# Side-chain changes in a minibinder against a halobacterial output domain

The binder covered a surface where an exposed β-strand of the target runs beside a helical segment, with nonpolar side chains lining the space between them. The target was a halobacterial output domain-containing protein from Halobaculum salinum, and the sequence used may represent one domain of it.

Target sequence: MDSHPPNSSAPPADGRQARTPNTYHVRHDPAGAADVTTTVVHALADAMGTDVTGIEFSLHDSVDPEALDRLFAPRDDGTPRPPGHVAFSVEGYRVTVYSGGDIAITPPRTSPCG

Starting binder, 66 residues: QAFLEVRFNGITIRLPADVKPKDIVAALRGAGFSGSDESVLKKIEEQREKARENNPDEVTIDLDAQ

A model of the two together, with the target as the first chain:
Amino acid sequence: MDSHPPNSSAPPADGRQARTPNTYHVRHDPAGAADVTTTVVHALADAMGTDVTGIEFSLHDSVDPEALDRLFAPRDDGTPRPPGHVAFSVEGYRVTVYSGGDIAITPPRTSPCG
Amino acid sequence: QAFLEVRFNGITIRLPADVKPKDIVAALRGAGFSGSDESVLKKIEEQREKARENNPDEVTIDLDAQ
């Protein structure tokens, strides 16, 4: 039964290859308690086959998670902002976060080095 | 509706043009942006003036360029 909160965060070791060479789509629940960056970190860890801890450090080098949340927050008078997005790279993965909660993660290009 | 696109150090932010410069600066601070709110506002105003001739609904600022 794997639908409960994960009791094991470690993915299989054989999953770190280019499992998803195409764009990987994730949905963040904007009404949920978790920050959008939590969803990004977990999606990247799954796509890369690595631990979330290293992803969190790399994310902070790319974008301030708290400031990302503020960019999508309602205006000061409470009216919602029109849709927008923020795109950045983490460990060569291109991440686009849409204000509606969609997240697109594109792996590094599959072209071989050299 | 009018949009502002901001680029810095591989980050692209595309939001409605009413986004505040301080929120842009805060989002880019972790990536090494050292400019002020005023410098971002100045670049936005410069590009808005330029965009009136071409595409006033879209303004792009590149904070990596001088």

All structures and effects described here were computed by a structure prediction model rather than measured, and may not reflect real binding.

Initially, the binder's second strand paired with the target's strand, binder T12 and R14 forming backbone hydrogen bonds with target A87 and H85. Each candidate was made from, and compared with, the best design so far, called the parent. All changes were to the binder.

## N9K+A27L

Binder N9, in a loop, had no steady target contact, while A27, in the first helix, rested against target L71. Predicted binding after N9K+A27L was better than that of the parent, and both changes were kept.

L27 reached target V63, A67, L68 and V86 and formed a backbone hydrogen bond with D64, whereas K9 found no partner. The larger side chain probably filled a nonpolar hollow, although this candidate did not separate the two changes.

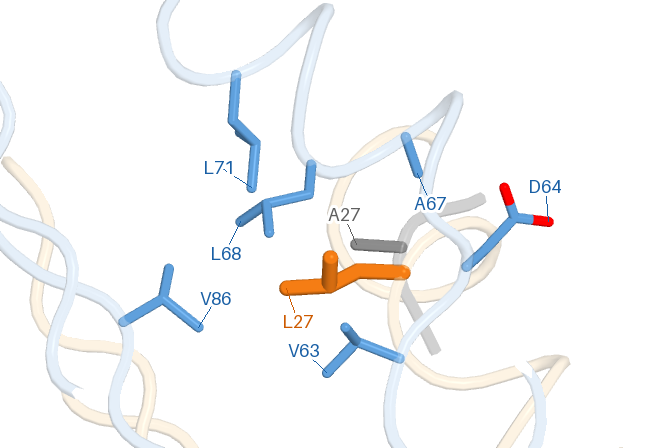
A27L beside target V63, D64, A67, L68, L71 and V86, with the old side chain gray, the new one orange and target residues blue. Throughout, dashed lines are the polar contacts of just the one model drawn; only those that persist from model to model count as bonds in the text.

## R14Y+D37A+A65P

Binder R14 paired with and lay against target H85; D37, in the second helix, and A65, near the C-terminus, were outside the interface. Given these changes, the binder was expected to bind better, and it became the parent.

Y14 kept both interactions with H85, and the other two positions remained unengaged. An aromatic ring may suit the neighbouring histidine, but the contacts did not reveal which change helped.

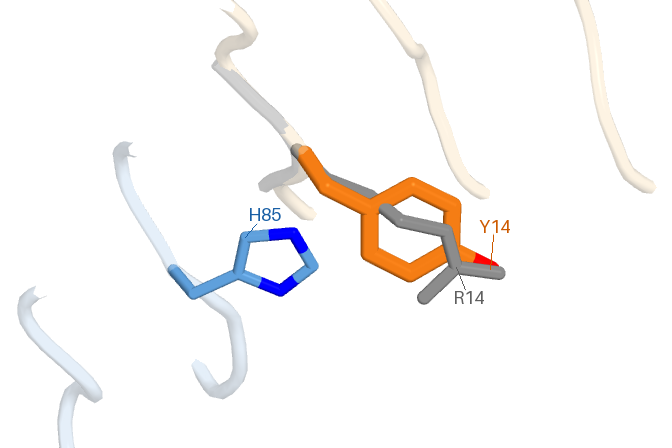
R14Y beside target H85.

## Y14L+L15Q

In the binder's second strand, Y14 contacted target H85 and L15 contacted target L71. The modelled interaction was essentially undisturbed by Y14L+L15Q, and the parent was retained.

L14 preserved the H85 contacts, while Q15 only grazed target L71, F72 and G84 to V86. The surviving strand pairing may explain the tolerance, though opposing effects could also have cancelled.

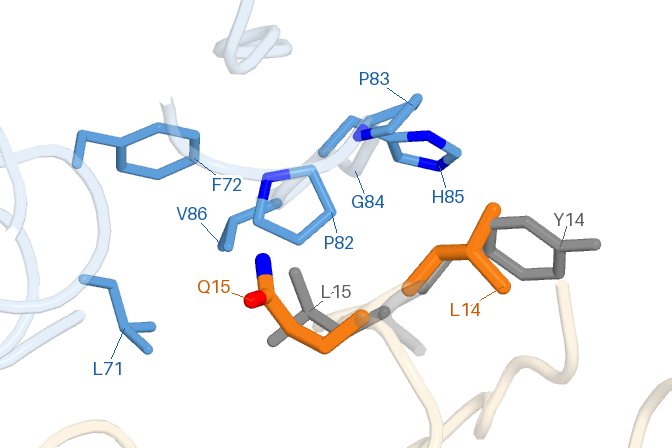
Y14L+L15Q with target L71, F72 and P82 to V86.

## D23E+L27I

In the binder's first helix, D23 had no steady contact and L27 occupied the nonpolar hollow. The D23E+L27I variant was predicted to be roughly affinity-neutral and was not carried forward.

I27 kept target V63, A67 and the D64 bond, exchanging L68 and V86 for L71, which E23 also brushed. The hollow apparently accepted another aliphatic side chain of the same size.

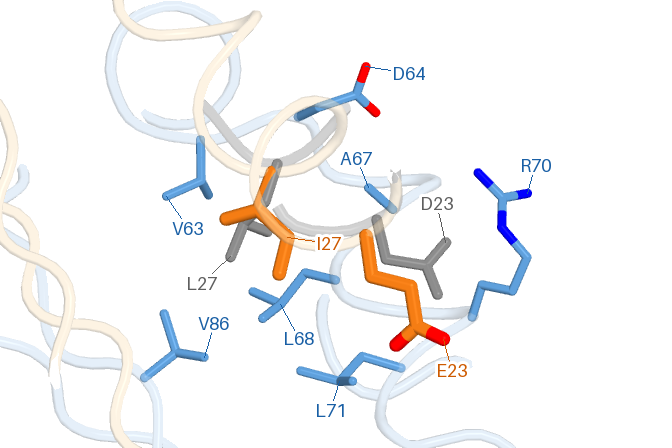
D23E+L27I with target V63, D64, A67, L68, R70, L71 and V86.

## I11F+Y14F

Binder I11, early in the second strand, sat against target V63 and F88, and Y14 against H85. Computed binding after I11F+Y14F was worse than the parent's, and the candidate was dropped.

F11 added target V86 and F14 kept the H85 contacts, but binder L27 lost its bond to D64. A bulky ring at position 11 may have nudged the helix away, although the lost tyrosine hydroxyl could also have mattered.

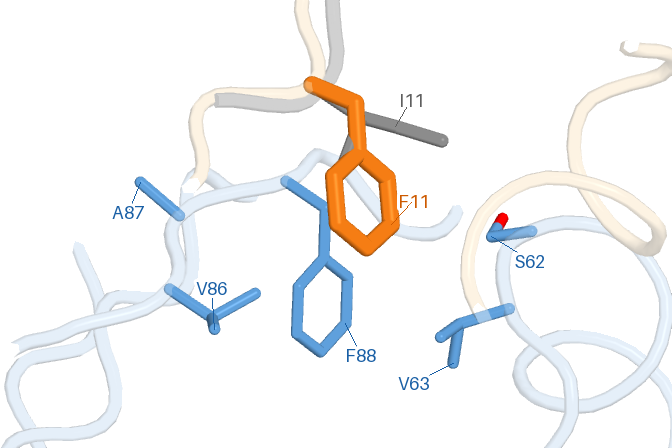
I11F with target S62, V63, V86, A87 and F88.

## F3K+L27A

Binder F3, in the first strand, lay against target P83, and L27 contacted V63, A67, L68 and V86. With F3K+L27A, the binder was expected to bind worse, so the parent stood.

A27 retained only the backbone bond to D64. Binder K3 hydrogen-bonded to the P83 backbone, and L15 gained contact with target G84. These additions probably could not offset an emptied hollow, consistent with the first candidate, though F3K may have contributed to the loss.

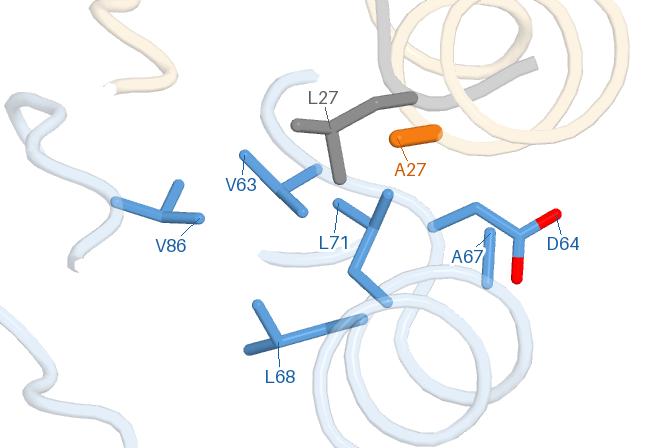
L27A with target V63, D64, A67, L68, L71 and V86.

## F3L+T12S+Y14L

Binder F3 touched target P83, while T12 and Y14 paired with A87 and H85. These changes undermined the predicted interaction and were discarded.

S12 and L14 maintained the pairing, but L3 no longer reached P83. Losing that ring-against-proline contact was a plausible cause, though not separable from the other two changes.

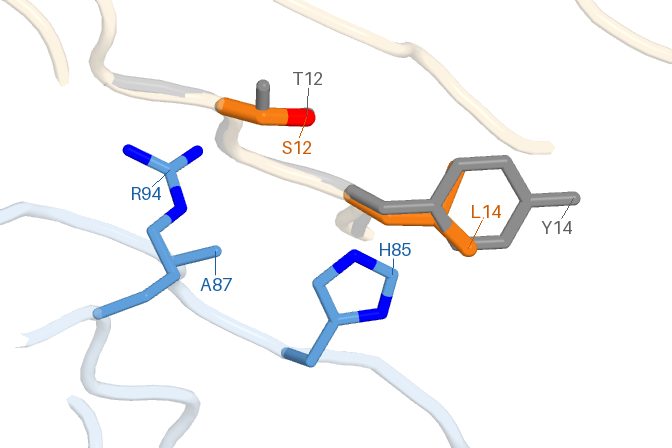
T12S+Y14L with target H85, A87 and R94.

## G10D+K50R

Binder G10, in the loop before the second strand, hydrogen-bonded through its backbone to target R94; K50, in the second helix, had no steady contact. In the model, G10D+K50R was about neutral for affinity, and the parent was unchanged.

D10 kept the R94 bond and added one to target S89. Exposed hydrogen bonds compete with water, which may explain the lack of a clear gain.

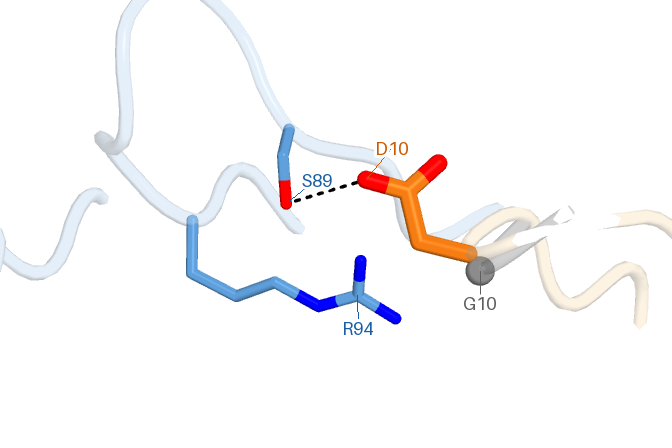
G10D with target S89 and R94.

## T12S+I13V

Midway along the binder's second strand, T12 paired with target A87 and I13 contacted V86. Predicted binding after T12S+I13V was on par with that of the parent, which was retained.

Both contacts survived. Each change removed only one carbon and preserved the side chain's character, which apparently sufficed here.

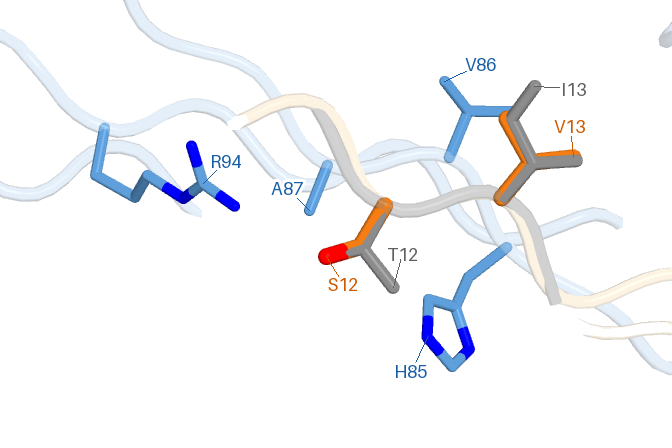
T12S+I13V with target H85, V86, A87 and R94.

## Y14E+L27R

Binder Y14 lay against target H85, and L27 sat among V63, A67, L68 and V86. Given Y14E+L27R, the binder was expected to bind far worse, and neither change was kept.

The model could not place this candidate reliably, so its contacts were unknown. Burying arginine's charge among nonpolar residues would probably be costly, and glutamate at position 14 may have added to the penalty.

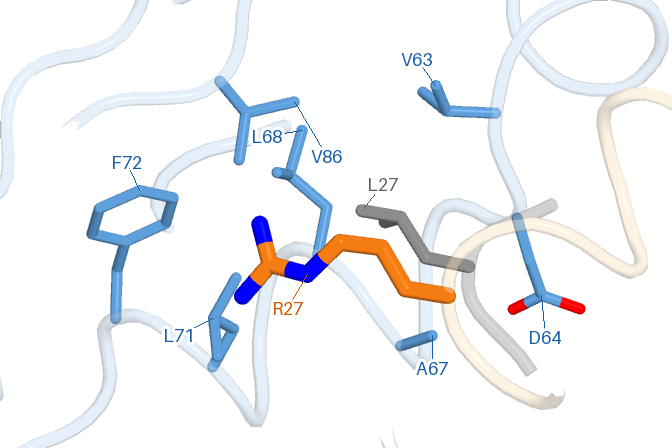
L27R laid onto the parent's pose, with target V63, D64, A67, L68, L71, F72 and V86.

## L15Q+K42R

Binder L15 contacted target L71, whereas K42, in the second helix, was outside the interface. L15Q+K42R reinforced the modelled interaction, and this candidate became the parent.

Q15 still lay against L71 and R42 made no steady contact, so the contacts did not explain the gain. L15Q had brought no gain alongside Y14L; either that change masked a benefit or K42R helped indirectly.

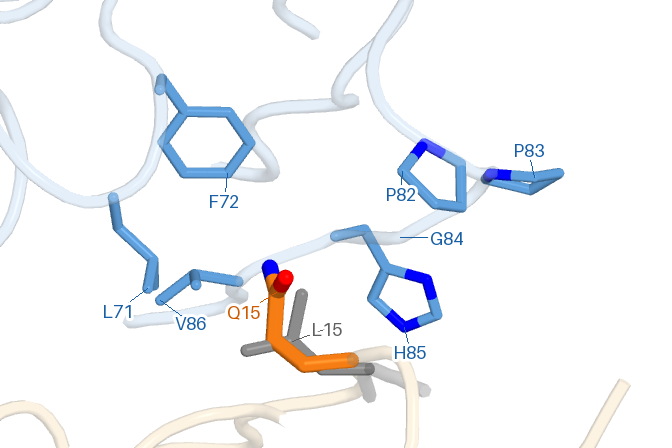
L15Q with target L71, F72 and P82 to V86.

## T12P+Y14M+A31Q

Binder T12 and Y14 supplied the strand pairing, and A31, in the first helix, skimmed target D61 and S62. The variant was predicted to be strongly affinity-reducing and was set aside.

The binder shifted, losing both pairing bonds, the G10 bond to target R94 and the I11 contacts. M14 moved onto target V86, Q31 bonded to the S62 and S89 backbones, and binder D18 and V19 met target R75 and L71, respectively. Proline lacks an amide hydrogen and fits β-strands poorly, making T12P the likeliest, though unproven, cause.

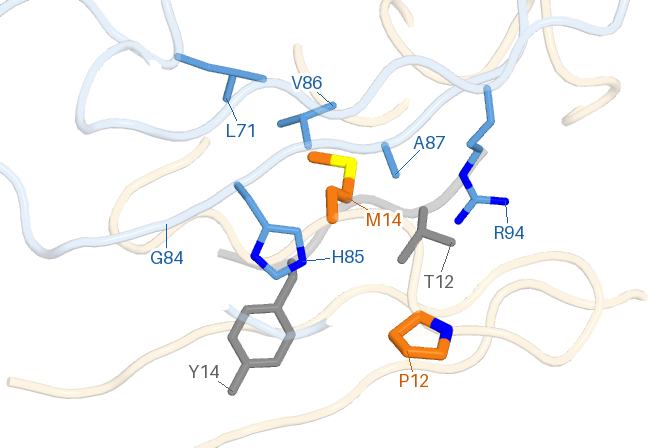
T12P+Y14M with target L71, G84 to A87 and R94.

## I11V+I13V

Binder I11 contacted target V63 and F88, while I13 now only grazed H85 and V86. Computed binding after I11V+I13V was comparable to that of the parent, which stayed in place.

Both valines reproduced those contacts. Binder L27 replaced Q15 against target L71, and A31 gained a backbone bond with target S62. Valine shares isoleucine's β-branching, which probably preserved the strand's fit.

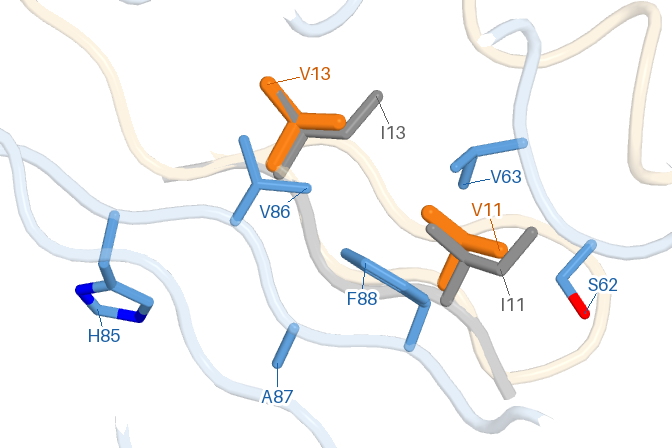
I11V+I13V with target S62, V63 and H85 to F88.

## F3E+I13E+G30D

Binder F3 lightly touched target P83, I13 grazed H85 and V86, and G30, in the first helix, skimmed H60 to S62. With these changes, the binder was expected to bind far worse, and the parent was kept.

No reliable binding arrangement emerged. E13 would put a charge near nonpolar target V86, and D30 might crowd the surface or repel target D61 and D64. The three effects could not be separated.

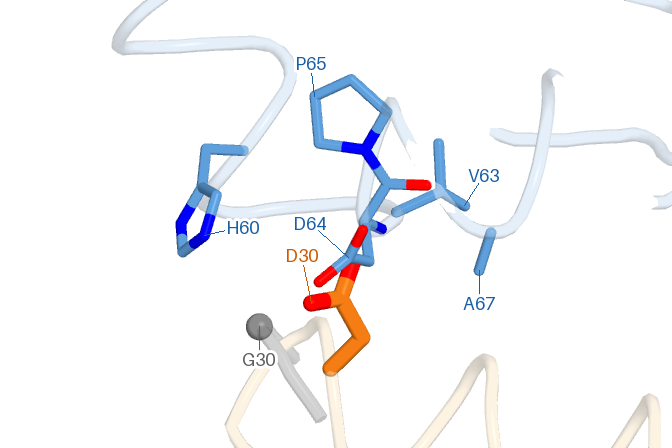
G30D laid onto the parent's pose, with target H60, V63, D64, P65 and A67.

## F3Y+I11L+Y14L

Binder F3 brushed target P83, I11 rested on V63 and F88, and Y14 on H85. These changes severely undermined the predicted interaction and were not adopted.

Y3 packed against P83 and bonded to its backbone, and L14 kept H85. However, L11 only grazed target V86 to F88, and binder L27 lost V63 and the D64 bond. As with I11F, losing β-branching at position 11 may have unseated the helix, although neither change was tested alone.

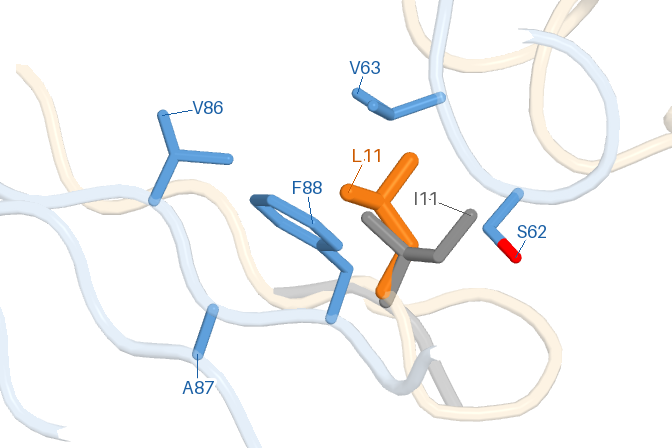
I11L with target S62, V63, V86, A87 and F88.

## V59A+D64P

Neither binder V59, in the third strand, nor binder D64, in the terminal loop, contacted the target steadily. V59A+D64P was computed to reduce affinity greatly, and the parent was retained.

The new residues also made no steady contact, leaving the loss unexplained by the interface. A smaller side chain or a constrained backbone may have disturbed the binder's own fold.

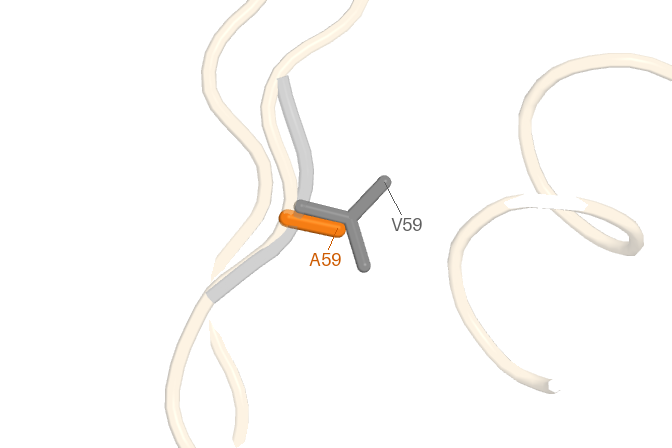
V59A, with no target residue close enough to be drawn.

## Resulting design and target preferences

The best design carried N9K+R14Y+L15Q+A27L+D37A+K42R+A65P. It was predicted to bind far better than the starting binder, with a confidently modelled interface.

Final sequence: QAFLEVRFKGITIYQPADVKPKDIVALLRGAGFSGSAESVLRKIEEQREKARENNPDEVTIDLDPQ

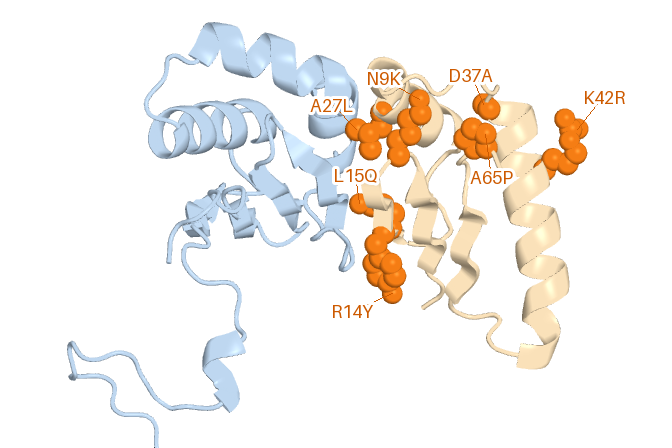
The final complex, with the target pale blue, the binder pale orange and side chains that differ from the start as orange spheres.

The predictions favored a binder strand paired with target A87 and H85 through positions 12 and 14, beside a helix placing leucine or isoleucine at position 27 against target V63 and A67. Along the strand, they favored isoleucine or valine at 11 and 13 and tyrosine at 14, and accepted threonine or serine at 12 and glutamine or leucine at 15. At the rim, binder G10 bonded to target R94, P16 lay against target P82, and D23 formed a salt bridge with target R70.

Because changes were always combined, the features to avoid remained inferences. The predictions disfavored candidates with proline in the pairing strand, charge at 13, 27 or 30, alanine at 27, leucine or phenylalanine at 11, or a replacement for F3. They also argued against treating positions outside the interface, such as binder 59 and 64, as free to vary.